# Side-chain swaps in a minibinder against a YqcC-like protein

The target is a bacterial YqcC-like domain-containing protein.

Target sequence: MNPTEQPQDGEIAGNPYDELRALLARLEATMKAADLWRMDTPSPQAFMSVEPFCVDRMDMGQWLRFVFIARLQALCDARAPFPAKCEVAPAIEAWLKDARPERRVAMTEVIREIDTLITTH

Starting binder sequence: SEEMYAELFAFVYAAIENVAGLDPKDKKDAEFIADAAMDMVDSFFDGLSKEEIVEKIFSRYDLSRDTLEKAADAQFRQAEEYDARHQ

In silico complex, binder last:
Amino acid sequence: MNPTEQPQDGEIAGNPYDELRALLARLEATMKAADLWRMDTPSPQAFMSVEPFCVDRMDMGQWLRFVFIARLQALCDARAPFPAKCEVAPAIEAWLKDARPERRVAMTEVIREIDTLITTH
Amino acid sequence: SEEMYAELFAFVYAAIENVAGLDPKDKKDAEFIADAAMDMVDSFFDGLSKEEIVEKIFSRYDLSRDTLEKAADAQFRQAEEYDARHQ
Repeated sequence: MNPTEQPQDGEIAGNPYDELRALLARLEATMKAADLWRMDTPSPQAFMSVEPFCVDRMDMGQWLRFVFIARLQALCDARAPFPAKCEVAPAIEAWLKDARPERRVAMTEVIREIDTLITTH
Repeated sequence: SEEMYAELFAFVYAAIENVAGLDPKDKKDAEFIADAAMDMVDSFFDGLSKEEIVEKIFSRYDLSRDTLEKAADAQFRQAEEYDARHQ
């Protein structure tokens, strides 16, 4: 016999923007711990890329730090609507396919949580 | 520094894009955002206050004060965080 009770509406439901801020802070900490935070800075012209992940003007680490994190922080600050979906984790897993497993797992785990939060909000 | 400039630029760019609802896939919009963001970051390093930057950029660019106030807030917050990490 097991109880299957769901939380009632209006109980401690997290603010999705606060949840996203916490995940972004965890992503930054994870990048620092994985030695992926220090990098060459992109030029202002690199931000003008219209390609996915700015692949023609940045590497993935630059995109994560200077586009992805900054964009989502601005979204939280403005309380703007979440995008309909976010599918960044597969690109990160591919980017780190030859990295140490613990680094790859830590990075993909936090990015997957961000993808899920945005996609299911 | 070059790193600090890049961090401030990234956050100002993202704030303008998000609040003004501009399309970063449109080359003209991307250029406009970048120009405004560079001017804001240059003004910060020239020593202008948050309020001085907002008024200066408002007079030069077709952006609302609300957008510029939010972008300037992001700029100064990020600068404070950068200084705390590099003191």

All structures and outcomes here come from computed models of the complex, not from measurements.

## 1. F9L

With the starting binder as the reference, what does F9L do in its first helix?

Prediction: The variant comes out ahead and becomes the reference. Leucine rests against the target's P44 and F47 just as phenylalanine does, while binder Y13 loses a hydrogen bond to the F47 backbone. A smaller hydrophobic side chain may fit this patch more easily, but the contacts alone do not explain the gain.

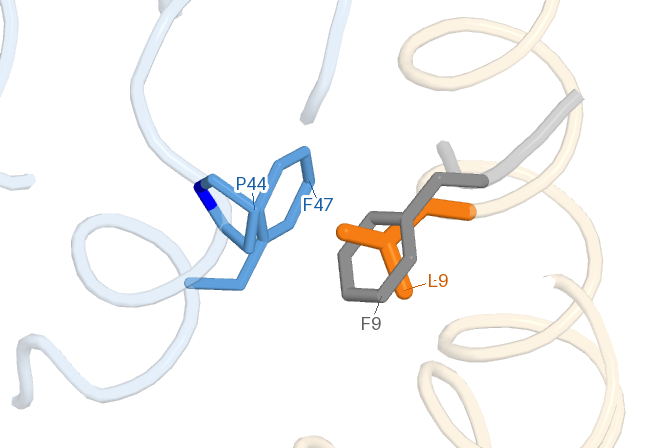
F9L beside target P44 and F47, with the old side chain gray, the new one orange and target residues blue. In every panel, a dashed line is a polar contact in that particular model; the text follows the consensus of the predictions, so the two can differ.

## 2. E2I

How does E2I, at the start of the binder's first helix, compare with the reference?

Prediction: It falls far behind. Glutamate only grazes target T41, yet with isoleucine the model cannot place the binder reliably. So faint a contact does not explain the loss, though an acidic residue may help stabilize the helix's N-terminal end.

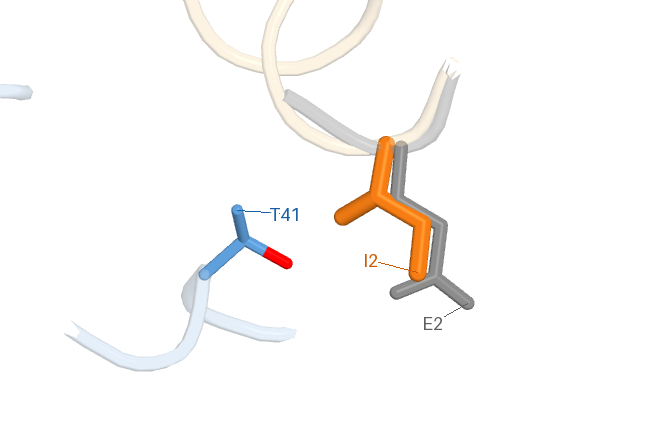
E2I near target T41, with the variant laid onto the reference's pose.

## 3. K25R

What follows from K25R, in the loop after the binder's first helix?

Prediction: The two designs come out about level, and K25 stays. Both side chains are long and positively charged, and each only brushes target V50, so little changes at the interface.

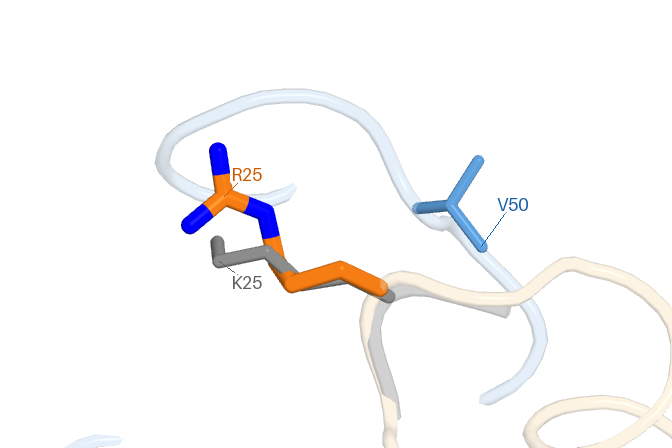
K25R beside target V50.

## 4. P24E

How does the binder fare with P24E in the same loop?

Prediction: By the model, it is far less likely to bind. Proline lies against target R71, whereas the glutamate variant has no dependable placement. Glutamate could in principle pair with arginine, but proline's rigid ring may matter more for shaping the loop.

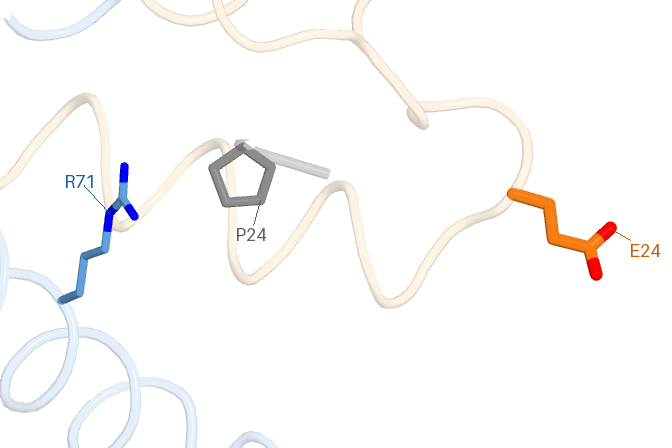
P24E near target R71, with the variant superimposed on the reference's pose.

## 5. A15H

What happens when A15H puts a polar ring on the binder's first helix?

Prediction: This variant moves ahead, and H15 joins L9 in the reference. Alanine scarcely reaches target A74, while histidine lies against A74, D77 and A78 and forms a hydrogen bond with D77. Binder N18 also gains contact with target A80. Histidine probably helps by covering unused surface and giving the aspartate a partner.

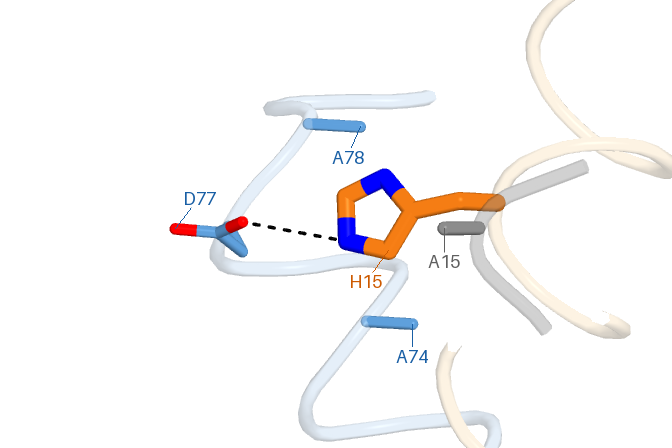
A15H with target A74, D77 and A78.

## 6. A14D

Where does A14D, one position earlier on that helix, leave the design?

Prediction: It ends up far behind the reference. Alanine sits in light contact with target A70, R71 and A74, and with aspartate no convincing complex emerges. Despite the nearby arginine, the spot may be too tight and too shielded from water for a carboxylate.

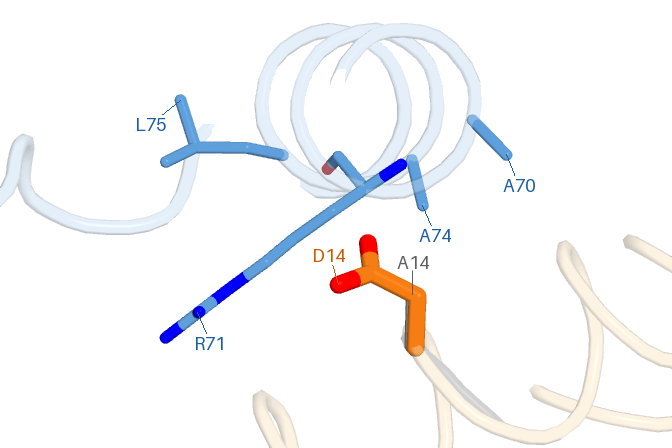
A14D among target A70, R71, A74 and L75, with the variant laid onto the reference's pose.

## 7. A6R

What is the effect of A6R, early in the binder's first helix?

Prediction: Binding becomes much less likely in the model. Alanine nestles against target T41 and F66, but arginine leaves the binder's position uncertain. A long, charged side chain probably cannot fit where a methyl group meets the aromatic ring.

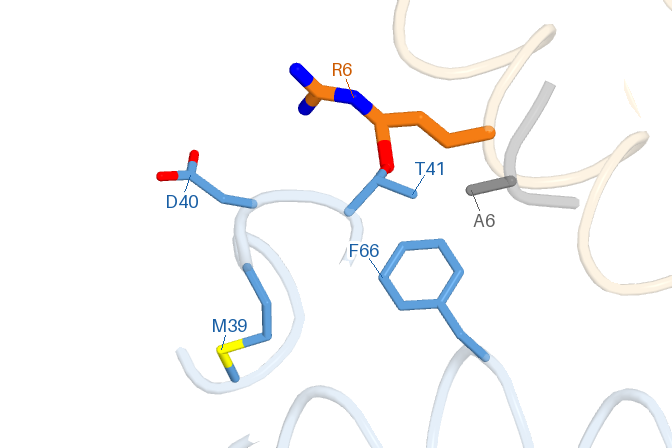
A6R with target M39, D40, T41 and F66.

## 8. E3V

How does E3V, near the binder's N-terminus, change the outlook?

Prediction: The variant comes out behind. Glutamate forms a salt bridge with target R65, while valine leans on target T41 instead. The new contact apparently does not repay the loss of the charge pair.

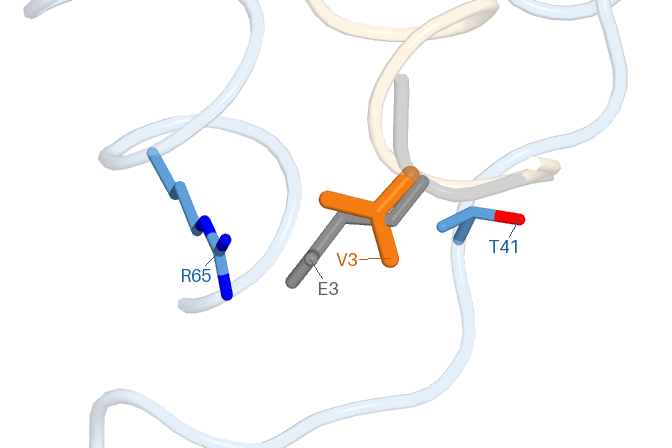
E3V with target T41 and R65.

## 9. A10V

What does A10V do in the middle of the binder's first helix?

Prediction: It puts the design far behind. Alanine lies directly against target F47, and with valine the model finds no trustworthy arrangement. Although valine is also hydrophobic, its extra bulk may hold the helix away from the target.

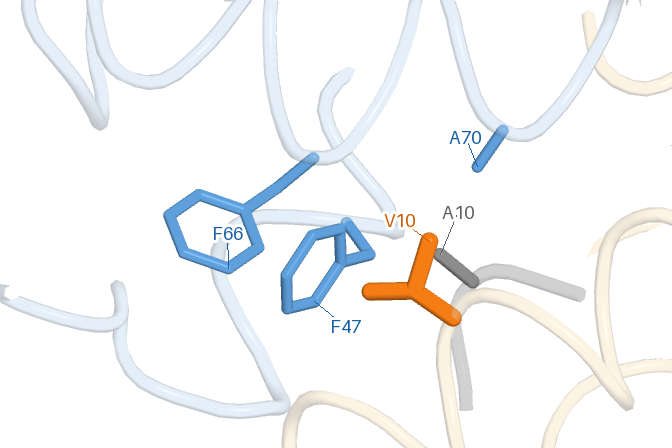
A10V with target F47, F66 and A70.

## 10. A30E

How does the model respond to A30E in the binder's second helix?

Prediction: It rates the variant far less likely to bind. Alanine skims target M48 and V50. Glutamate makes fuller contact with M48, but binder N18 loses touch with target A80. A larger, charged group beside these nonpolar residues may be costly and may shift the binder.

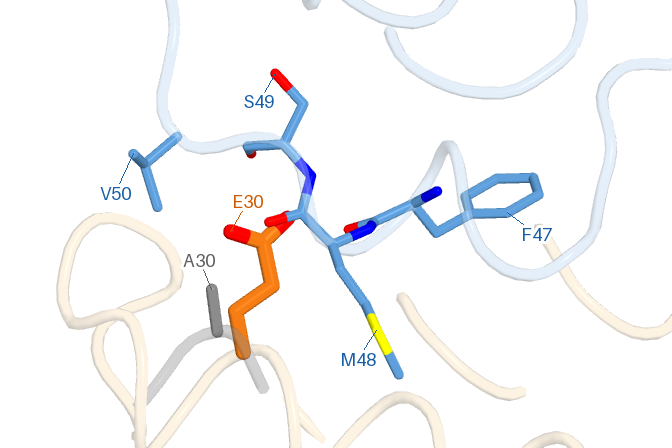
A30E beside target F47, M48, S49 and V50.

## 11. D35Y

What comes of D35Y, farther along the binder's second helix?

Prediction: The variant comes out far ahead, so the reference now carries F9L/A15H/D35Y. Aspartate hardly meets target M48, whereas tyrosine settles against it. Binder F11 and A14 gain contact with target A70, and binder N18 moves from target A80 to A74. Either adding the ring or removing a charge beside the methionine could account for the gain.

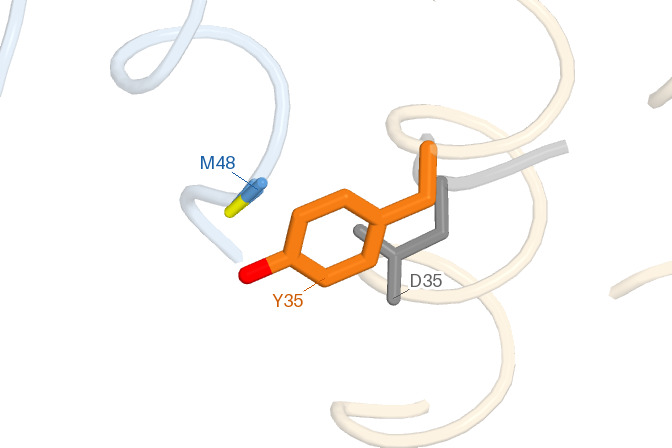
D35Y beside target M48.

## 12. P24E

With H15 and Y35 in place, how does the binder's loop swap P24E fare?

Prediction: It trails the reference by a wide margin. Proline's contact with target R71 disappears, and glutamate finds no steady partner. Binder F11 also parts from target A70, and binder N18 from target A74 and L75. Taken with variant 4, this suggests that proline helps keep the neighboring helix seated.

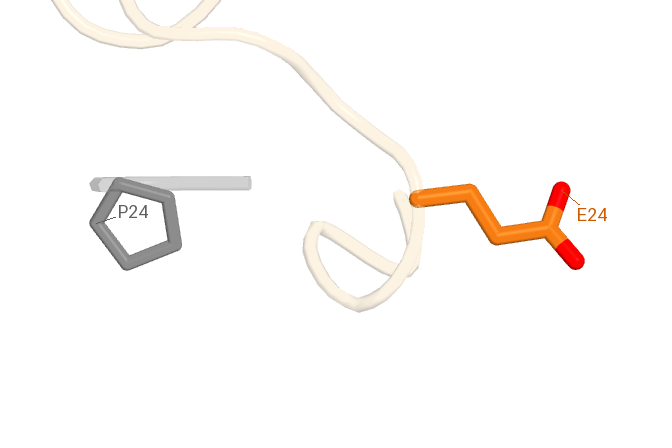
P24E with the earlier binder laid onto the new pose and no target residue close enough to draw.

## 13. H15F

What happens when H15F exchanges one ring for another on the binder's first helix?

Prediction: The design becomes far less likely to bind, by the model. Histidine contacts target A74 and D77 and hydrogen bonds to the latter, while the phenylalanine variant cannot be placed with confidence. Phenylalanine has no group to make that bond, so histidine's advantage over alanine probably involves polarity as well as size.

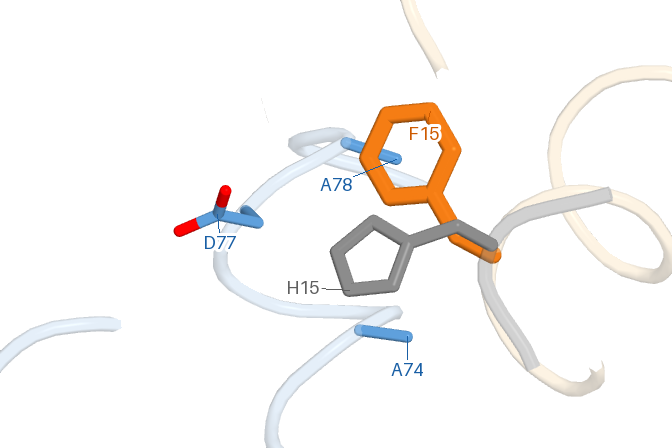
H15F with target A74, D77 and A78.

## 14. E17N

How does E17N, late in the binder's first helix, compare?

Prediction: It lands far behind. Glutamate lies along target R71 and forms a salt bridge with it. The shorter, neutral asparagine holds no lasting target contact, and binder F11 separates from target A70. The position seems to need glutamate's charge, its reach, or both.

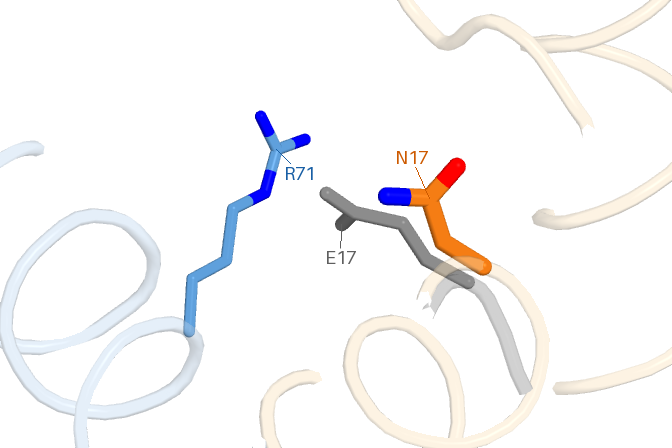
E17N beside target R71.

## 15. Y35N

What does Y35N do in the binder's second helix?

Prediction: The variant is about as likely to bind as the reference in the model, and Y35 stays. Asparagine keeps only a trace of tyrosine's contact with target M48, while binder A34 gains contact with target F47. Since a small neutral residue serves about as well, the gain from D35Y probably owes more to removing the negative charge than to adding the ring.

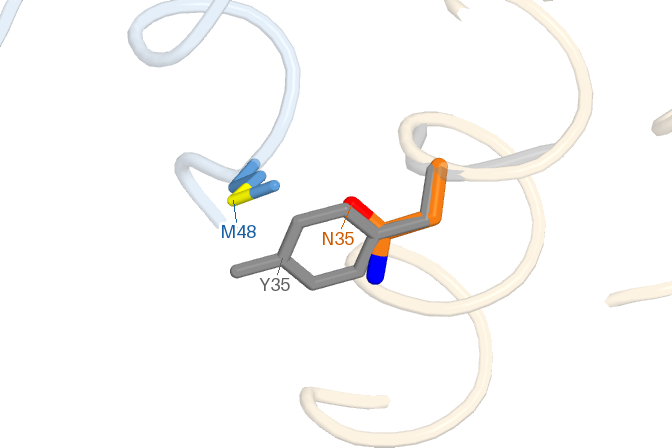
Y35N beside target M48.

## 16. A30F

Where does A30F, also in the binder's second helix, leave the design?

Prediction: It drops far behind. In this reference alanine fits against target M48, and phenylalanine leaves the model without a reliable complex. Both a charged and a hydrophobic replacement fare badly here, which points to limited room.

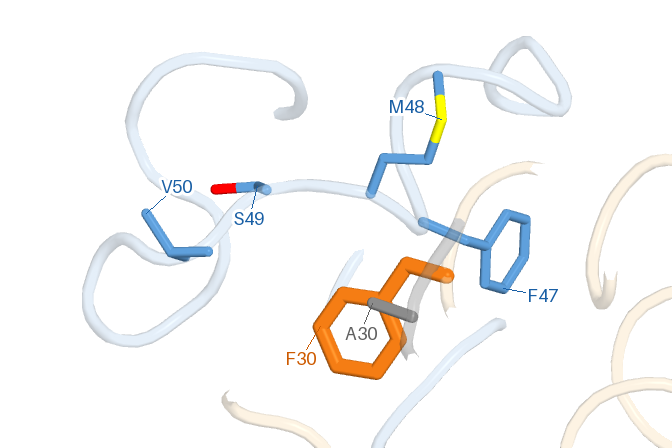
A30F beside target F47, M48, S49 and V50.

## 17. A10L

What is the effect of A10L in the binder's first helix?

Prediction: The modelled chance of binding falls sharply. Alanine is tucked against target F47 and F66, whereas the leucine variant has no well-defined placement. Leucine suits helices better than valine does, so their shared problem is probably size.

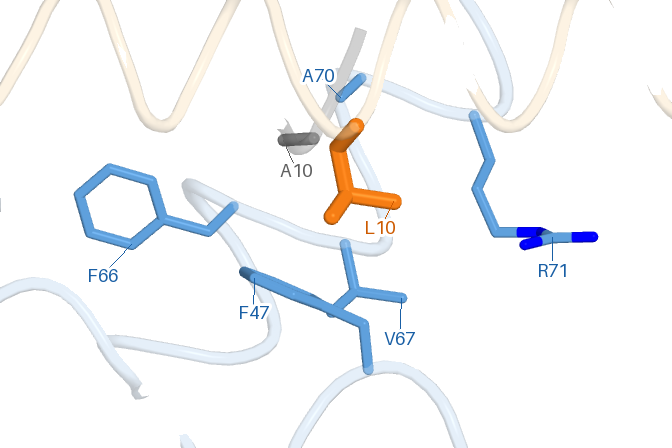
A10L among target F47, F66, V67, A70 and R71.

## 18. A14S

How does the design fare when A14S adds a hydroxyl to the binder's first helix?

Prediction: It comes out far behind. Alanine contacts target A70 and R71, while serine keeps only R71. Binder N18 also loses target A74, and binder P24 loses target R71. As with aspartate, a polar group may be poorly accommodated where the helices meet.

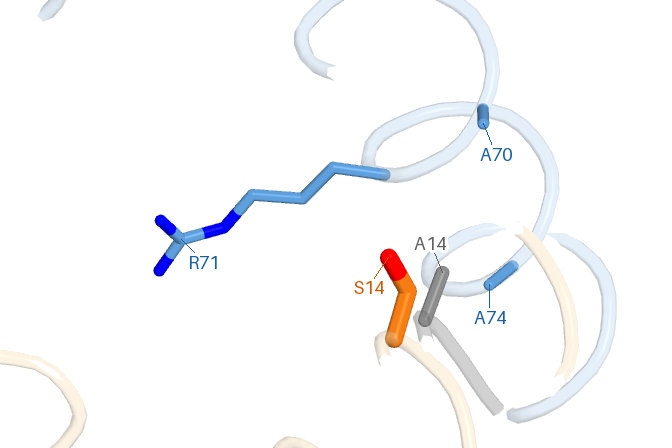
A14S with target A70, R71 and A74.

## 19. N18V

What follows from N18V, near the end of the binder's first helix?

Prediction: The variant pulls ahead and becomes the reference. Valine meets target A74 and L75 as asparagine does, although binder P24 loses contact with target R71. A nonpolar side chain probably suits these nonpolar neighbors better than an amide. The result also suggests that P24 matters more for loop shape than for touching R71.

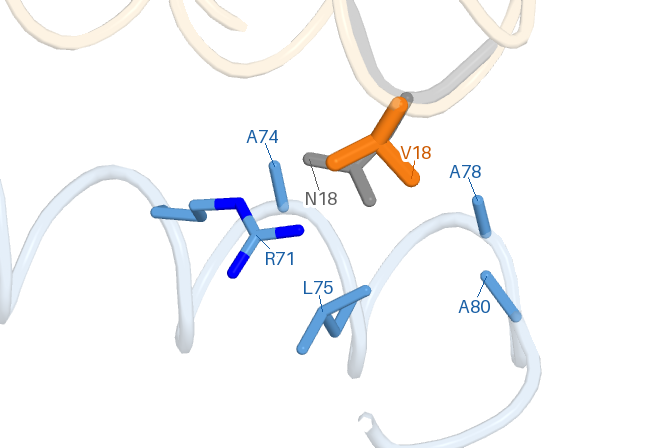
N18V with target R71, A74, L75, A78 and A80.

## The best design and what the target wants

The best design of the series carries F9L/A15H/N18V/D35Y. It comes out far ahead of the start in the prediction, with a confidently modelled interface.

Final binder sequence: SEEMYAELLAFVYAHIEVVAGLDPKDKKDAEFIAYAAMDMVDSFFDGLSKEEIVEKIFSRYDLSRDTLEKAADAQFRQAEEYDARHQ

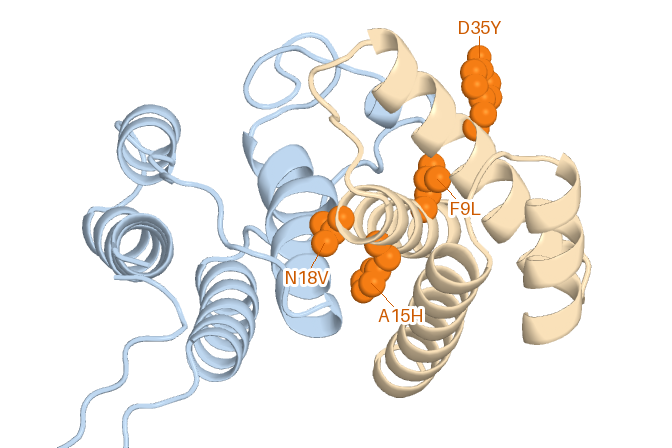
The whole final complex, with the target pale blue, the binder pale orange and side chains that differ from the start as orange spheres.

The predictions favor an interface carried mainly by the binder's first helix, with the second helix covering target M48. Alanine is preferred at binder positions 6, 10, 14 and 30, apparently allowing a close approach to target F47, M48, F66 and A70. Medium-sized hydrophobic residues suit position 9, where leucine meets target P44 and F47, and position 18, where valine meets target A74 and L75.

Around these contacts, the predictions favor matched polar partners: binder E3 with target R65, binder E17 with target R71, and binder H15 with target D77. They also favor a neutral residue, tyrosine or asparagine, at binder position 35, and keeping binder E2 and P24. They weigh against added bulk or polarity at those alanines, a negative charge at position 30 or 35, and swaps that break the polar pairs.